User: The target is diadenosine tetraphosphate hydrolase from Candidatus Shapirobacteria, possibly a single domain of it: MDDCIFCKIVKGDIPCYKVYEDDKYLGFLDIKPLNIGNSLLIPKDHHHWVYDVPNFGQYFEIAKKIALETKNIVNAEAVSFLTLGYEVPHAHIRIIPRFPNDLHTHGIDTNLIVNQSKEDFVEISAKIFNLLK
The starting design is a minibinder: NKKKITEKEMAEIIKDLSEEFKGLGRLYLEAFNAGDKKKVEAYYYVLQMFLGSEEVEKFFKKFDEAANQ

A model of the two together, with the target as the first chain:
Amino acid sequence: MDDCIFCKIVKGDIPCYKVYEDDKYLGFLDIKPLNIGNSLLIPKDHHHWVYDVPNFGQYFEIAKKIALETKNIVNAEAVSFLTLGYEVPHAHIRIIPRFPNDLHTHGIDTNLIVNQSKEDFVEISAKIFNLLK
Amino acid sequence: NKKKITEKEMAEIIKDLSEEFKGLGRLYLEAFNAGDKKKVEAYYYVLQMFLGSEEVEKFFKKFDEAANQ
């Protein structure tokens, strides 16, 4: 889709901090992270909702791989998965590391964006990508 | 008070960007011309995140000069 920001990221028109890539999926750090190491996993083909992505189970198995490596790299206690689709109508799994006493408490507040330095974006993405390639 | 950026001006504004960022620069300028405030804000943020300080300053200086003619 010419107007989809995530399709532009897949094409390389918009840069990203890549954490995973294969012929069907692209994973990258969210530049407005909800916690340190927060990433997104998207299909390369444009589907609006996560349940429209062919082989839905495989899609989440890859999200799990990213989650487990991210958990270890950023020393998170757990990882939350969230799927929305109202603002960007391209399927994405939000992979959100969780920490003791983080501000999300009983749920994820998508307005609670944390500071993550450019150096951390580069370091975290490179570590995850190299472990998953 | 800001005018739309012509294709010739776009080429000049993005000329000194690294090849990998010329597409992003063009997307910002196209969003500006379309009056799409949400995309302008989003692309502004991405430019700040990925470009070096000197590239960002030069890009926006050239953009401001063109838009204020």
Where do they meet?

Expert: The site is mostly loops, including target D3, D13 through Y17, I31 and K32, flanked by helical I5, K8 and K118. The binder uses its second and third helices: F21, L24, V46 and F50 gather around target P15, L27 lies against K8, D13 and I14, and Y45 meets I31 and K32. All structures and binding outcomes here are computed, with no measurement behind them.

User: What happens with A to E at position 42 and G to T at position 52?

Expert: The pair is predicted to improve binding and becomes the best design so far. In the third helix, A42 has no steady contact, whereas E42 rests against target I5 and forms a salt bridge with K32. Loop position 52 makes no lasting contact either way. The longer, acidic side chain is the likelier contributor, though neither replacement is tested alone.

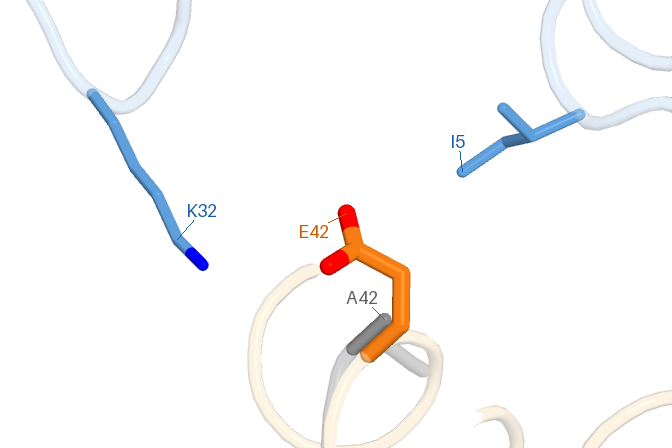
A to E at position 42 is shown with target I5 and K32, with the old side chain gray, the new one orange and target residues blue. Each close-up shows one of several predicted models, with close polar atoms joined by dashes; the text counts only contacts that most of the models share.

User: And G to P at position 23?

Expert: This is predicted to be advantageous, so it is carried forward. G23, in the second helix, only grazes target D13, while the proline ring packs against it. Proline also restricts the backbone, which may help hold this segment in place.

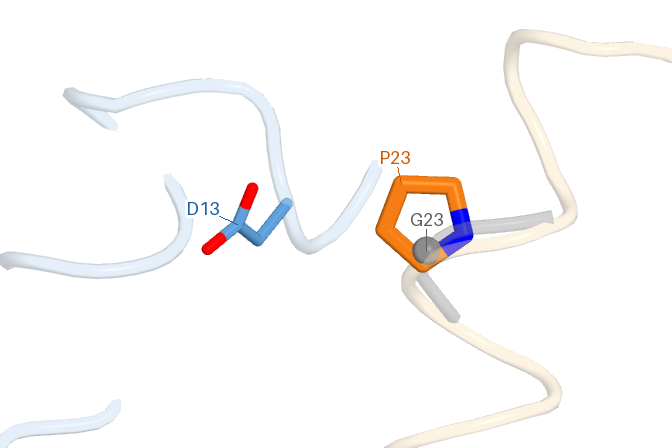
G to P at position 23 is shown with target D13.

User: What about P to N at position 23, Y to M at 45, Q to T at 48 and F to M at 50?

Expert: Together they are predicted to impair binding severely. N23 hardly reaches target D13. M45 keeps the contact with K32 but loses tyrosine's packing on I31 and its hydrogen bond to that backbone. T48 lacks the backbone hydrogen bond Q48 makes to K118. M50 still meets target P15, C16 and Y17, so the visible losses lie mainly elsewhere.

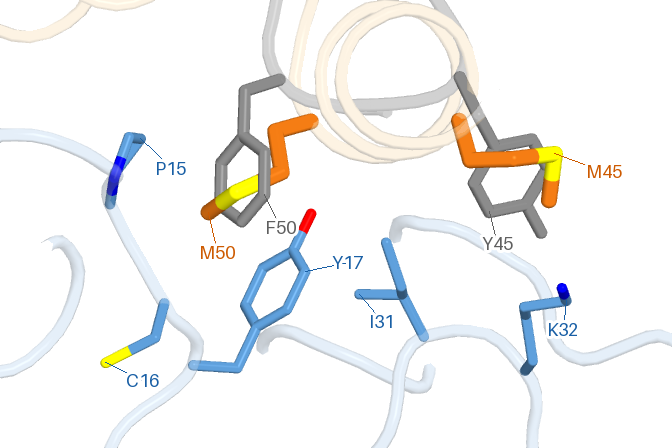
F to M at position 50 and Y to M at 45 appear with target P15, C16, Y17, I31 and K32.

User: Suppose we take L to I at position 27, K to I at 39, Q to K at 48 and M to F at 49?

Expert: The set is predicted to be very damaging. I27 retains target K8 but loses D13 and I14, I39 cannot form the salt bridge with D3, and K48 loses the hydrogen bond to K118. Bulky F49 adds packing on Y17 and K118, but the binder shifts, and its L24 and V46 leave target P15. Gains at the edge apparently cannot offset losses at the center.

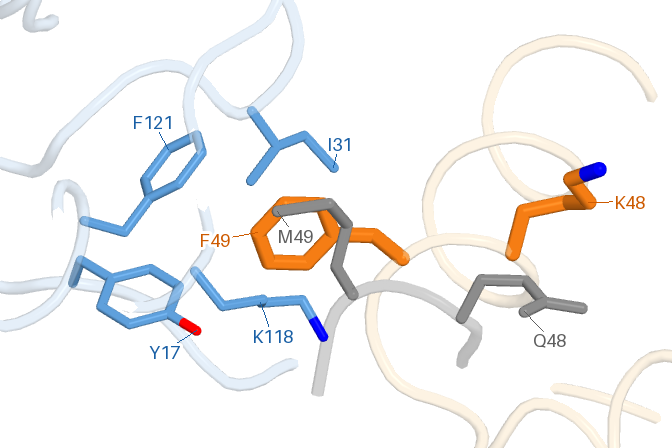
M to F at position 49 and Q to K at 48 appear with target Y17, I31, K118 and F121.

User: How does M to V at position 49 fare alone?

Expert: It is predicted to be tolerated, without displacing the best design so far. Valine keeps target I31 but gives up methionine's packing on F121 and backbone hydrogen bond to Y17. Binder Q48 also loses its bond to K118, while F50 gains I31. The lost contacts therefore seem dispensable.

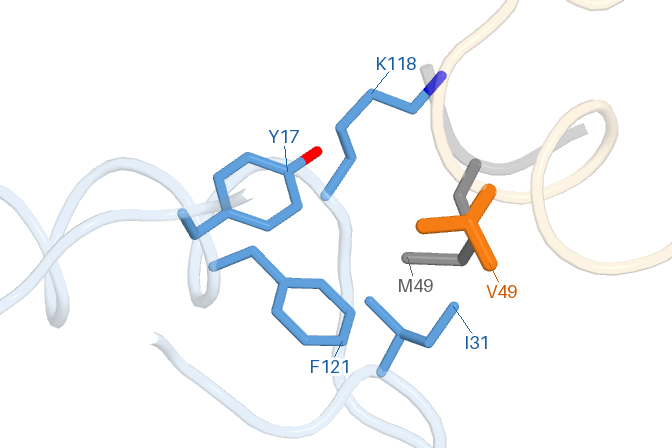
M to V at position 49 is shown with target Y17, I31, K118 and F121.

User: And L to F at position 51?

Expert: Predicted binding stays about level, and L51 remains. This loop residue trades a backbone hydrogen bond to target K118 for a glancing touch, while binder V46 picks up I31. The ring finds no surface to settle on.

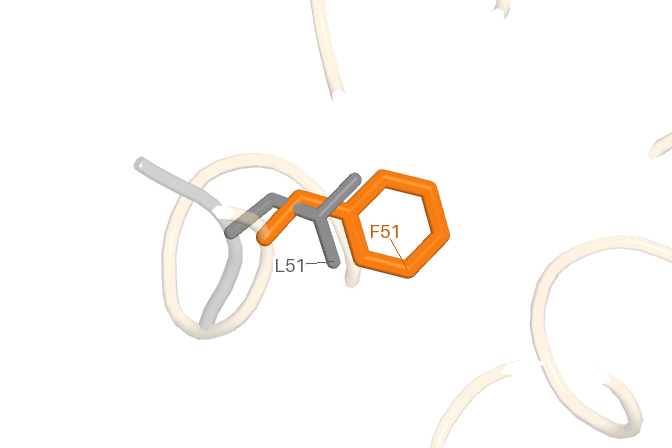
L to F at position 51 is shown, with no target residue close enough to draw.

User: What follows from F to I at position 21, P to H at 23, M to D at 49 and F to D at 50?

Expert: These are predicted to impair binding sharply, and the binder has no reliable placement. The original residues cover target D13, P15, C16, Y17, I31 and F121. Burying aspartates against this largely nonpolar surface would cost them their water, a plausible cause, although the other replacements may contribute.

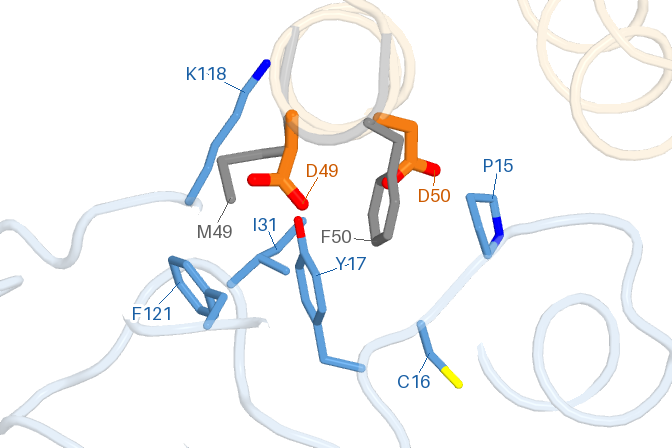
M to D at position 49 and F to D at 50 are laid onto the earlier design's pose, with target P15, C16, Y17, I31, K118 and F121.

User: What about P to Y at position 23, L to Y at 27, K to G at 39 and E to F at 42?

Expert: The combination is predicted to be highly damaging. Y23 still meets target D13, but Y27 loses it, and G39 drops the salt bridge with D3. F42 packs on I5 and I31, where E42 only skims I5 in this comparison. Meanwhile binder F21 and V46 leave P15, and Y45 loses its hydrogen bond. The added rings may crowd out the original fit.

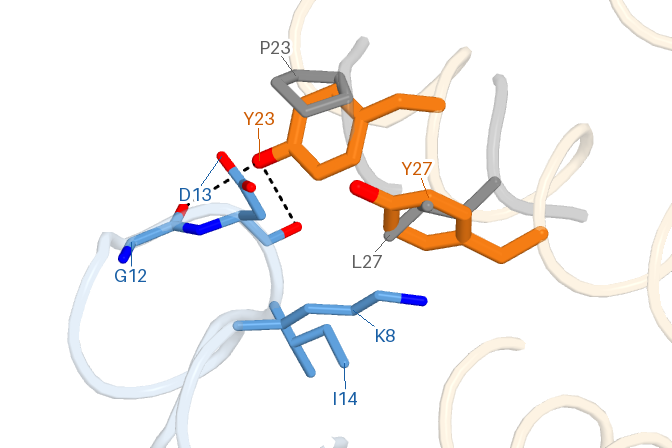
L to Y at position 27 and P to Y at 23 appear with target K8, G12, D13 and I14.

User: And Y to F at position 43 with F to Q at 50?

Expert: A large loss of binding is predicted, and the model cannot place the binder with confidence. Y43 only brushes target K8 and I14, whereas F50 covers P15, C16 and Y17. Exchanging that ring for a polar amide is the stronger suspect, though it is not isolated.

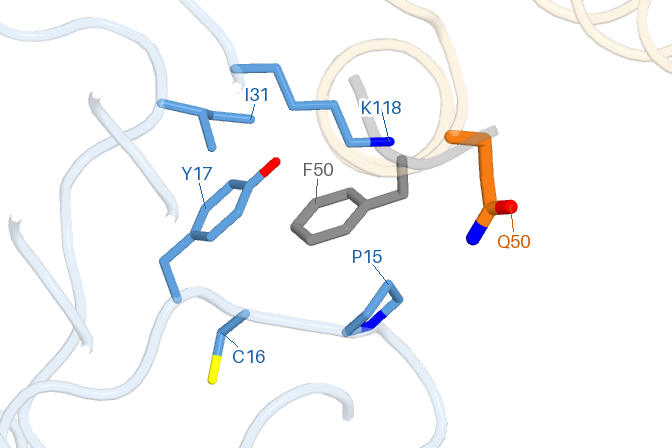
F to Q at position 50 is shown with target P15, C16, Y17, I31 and K118.

User: How about D to N at position 36, V to I at 46, M to V at 49 and E to D at 57?

Expert: This design is predicted to improve binding and takes over as the best design so far. Where V46 meets target P15, the longer I46 reaches I14 and I31. V49 keeps only I31, binder F50 gains it, and E42 settles on I5, although the K39 salt bridge and Q48 hydrogen bond go. N36 and D57 have no steady target contact. Since V49 alone changes little, better nonpolar filling by I46 is a reasonable but unproven explanation.

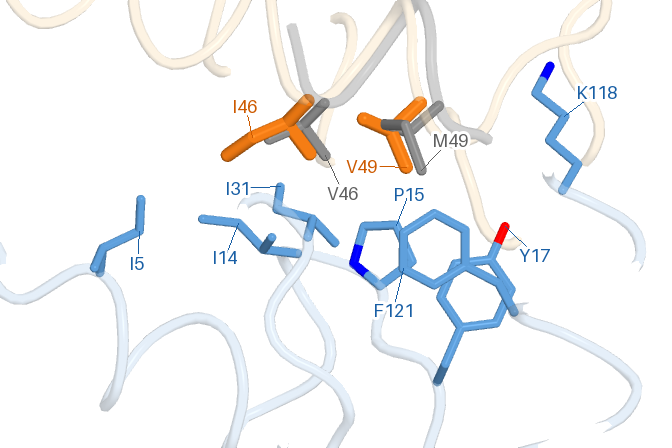
M to V at position 49 and V to I at 46 appear with target I5, I14, P15, Y17, I31, K118 and F121.

User: What do K to N at position 39, Y to R at 45, L to E at 51 and T to D at 52 do?

Expert: They are predicted to impair binding greatly. N39 loses lysine's hydrogen bond to the target D3 backbone. R45 still packs on I31 and K32, but loses the bond to I31 and puts positive charge near K32, which may repel it. Binder L24 and L27 also lose contacts with D13. At target K118, a backbone hydrogen bond from E51 and a salt bridge from D52 do not compensate.

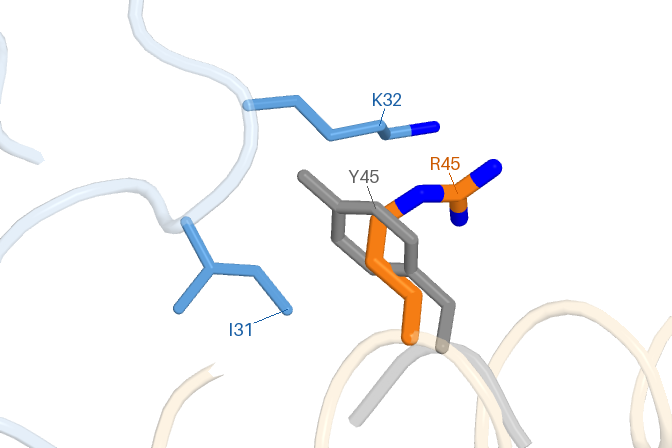
Y to R at position 45 is shown with target I31 and K32.

User: And E to D at position 41?

Expert: The replacement is predicted to be tolerated but is not kept. It shortens a third-helix side chain while preserving its charge, and neither version steadily touches the target.

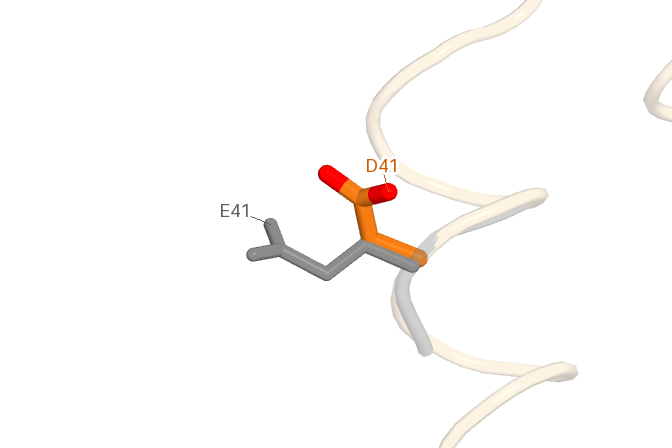
E to D at position 41 is shown, with no target residue near enough to draw.

User: What about K to R at position 3 and S to E at 53?

Expert: The prediction is essentially unchanged, so neither is adopted. These binder positions, in the opening loop and fourth helix, stay clear of the target before and after.

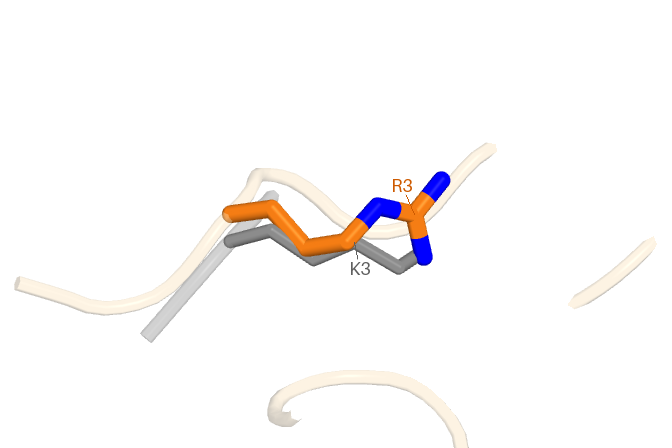
K to R at position 3 is shown, with no target residue within drawing range.

User: And F to S at position 32?

Expert: This is predicted to be neutral, and the binder keeps F32. Although the second helix helps form the interface, neither the ring nor serine engages the target from this position.

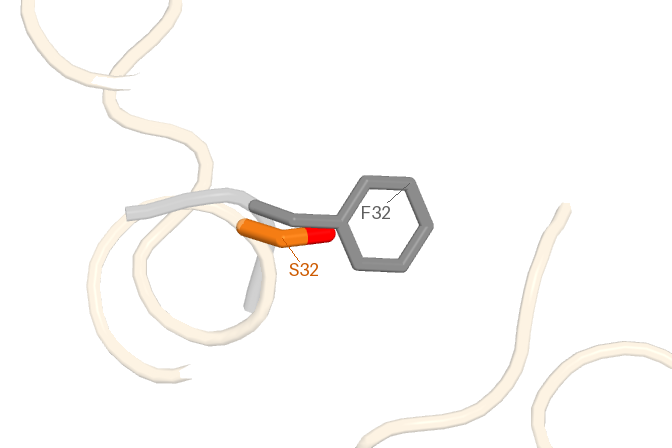
F to S at binder position 32 is shown, with no target residue close enough to include.

User: What comes of I to T at position 14, D to G at 16, K to S at 39 and F to V at 50?

Expert: This group is predicted to be severely damaging. Binder positions 14 and 16 have no steady target contact, and S39 loses the hydrogen bond to D3. V50 reaches only target P15, whereas F50 also covers C16, Y17 and I31. Valine is nonpolar but probably too small for this patch.

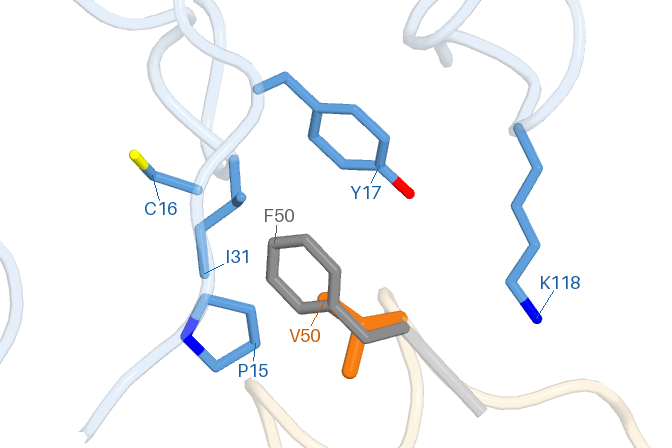
F to V at position 50 is shown with target P15, C16, Y17, I31 and K118.

User: What does I to T at position 14 do by itself?

Expert: It is predicted to be tolerated, with no gain to carry forward. This first-helix binder position stays off the target, and the replacement alone cannot account for the preceding loss.

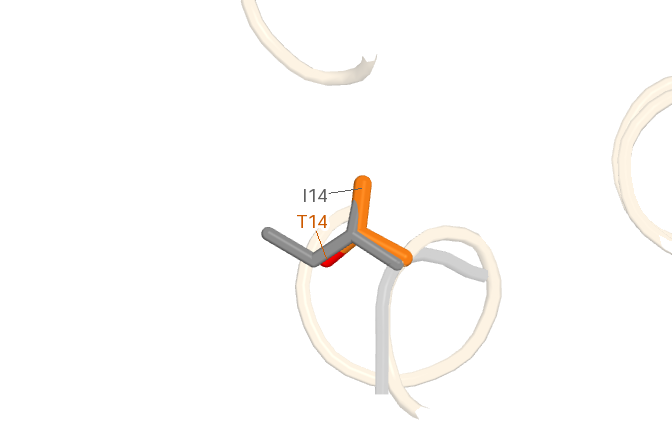
I to T at binder position 14 is shown, with no target residue near enough to include.

User: And Y to E at position 43, Y to F at 45, F to V at 50 and L to S at 51?

Expert: These are predicted to impair binding heavily, leaving no dependable pose. Y43 and L51 make only light target contacts beforehand. F45 lacks the hydroxyl that probably bonds to the target I31 backbone, and V50 again removes the broad ring. Both could matter, but their shares cannot be separated.

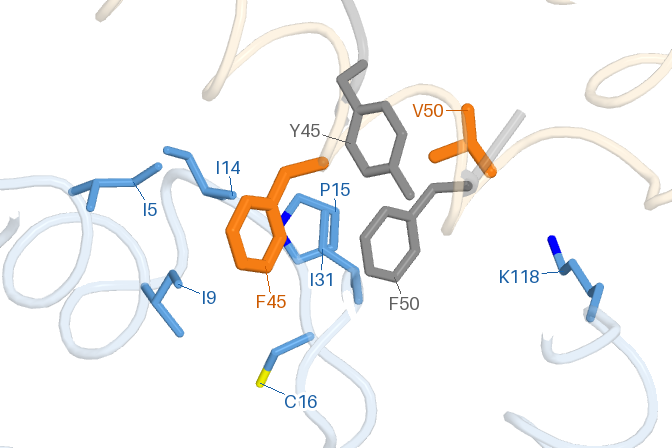
F to V at position 50 and Y to F at 45 appear with target I5, I9, I14, P15, C16, I31 and K118.

User: What about A to K at position 11 and K to S at 39?

Expert: The pair is predicted to be tolerated and is not retained. Binder position 11 stays away from the target. S39 loses the hydrogen bond to D3, while E42 gains a salt bridge with target K32. Lysine thus seems optional, which points to V50, or possibly G16, in the earlier design containing S39.

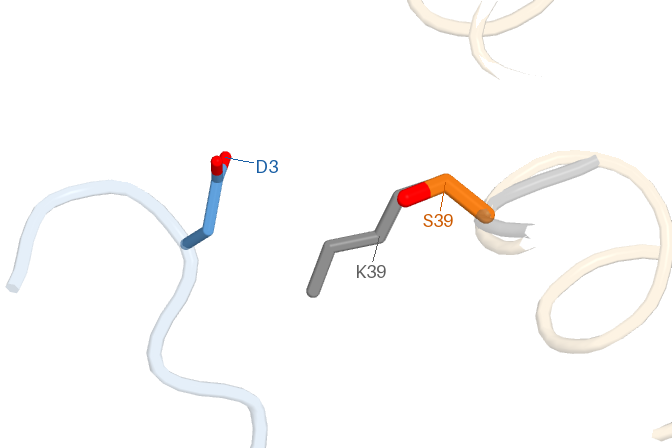
K to S at position 39 is shown with target D3.

User: Which design is best overall?

Expert: It carries P23, N36, E42, I46, V49, T52 and D57, has a confidently modelled interface, and is predicted to bind far better than the start: NKKKITEKEMAEIIKDLSEEFKPLGRLYLEAFNAGNKKKVEEYYYILQVFLTSEEVDKFFKKFDEAANQ

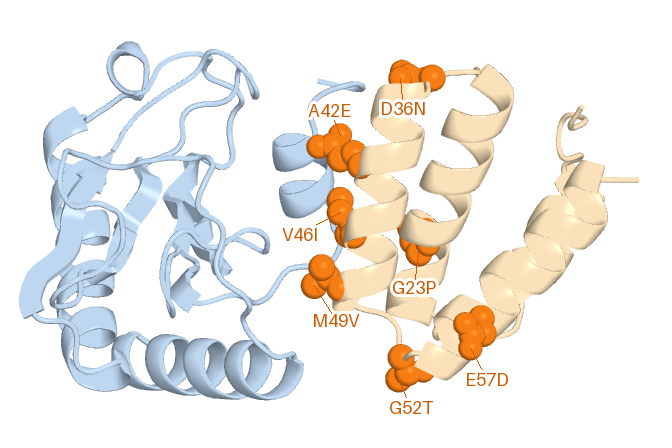
The whole final complex is shown with the target pale blue, the binder pale orange and side chains that differ from the start as orange spheres.

User: So what does this target want from a binder?

Expert: The predictions favor close, mostly nonpolar packing over target D13 through Y17 and I31. On the binder's second helix, that means F21 and L24 against P15, L27 across K8, D13 and I14, and proline at 23, the only gain isolated to a single replacement.

On the third helix, they favor a broad aromatic ring at 50, tyrosine at 45 to hydrogen-bond with the target I31 backbone, isoleucine at 46 between I14 and I31, and glutamate at 42 near I5 and K32. Position 49 accepts methionine or valine, and 39 appears flexible.

The predictions argue against small, polar or charged residues at 50, losing the tyrosine at 45, and bulky additions that pull the binder off target P15, although those warnings all come from combined replacements. Extra contacts with target K118 do not rescue a disturbed center.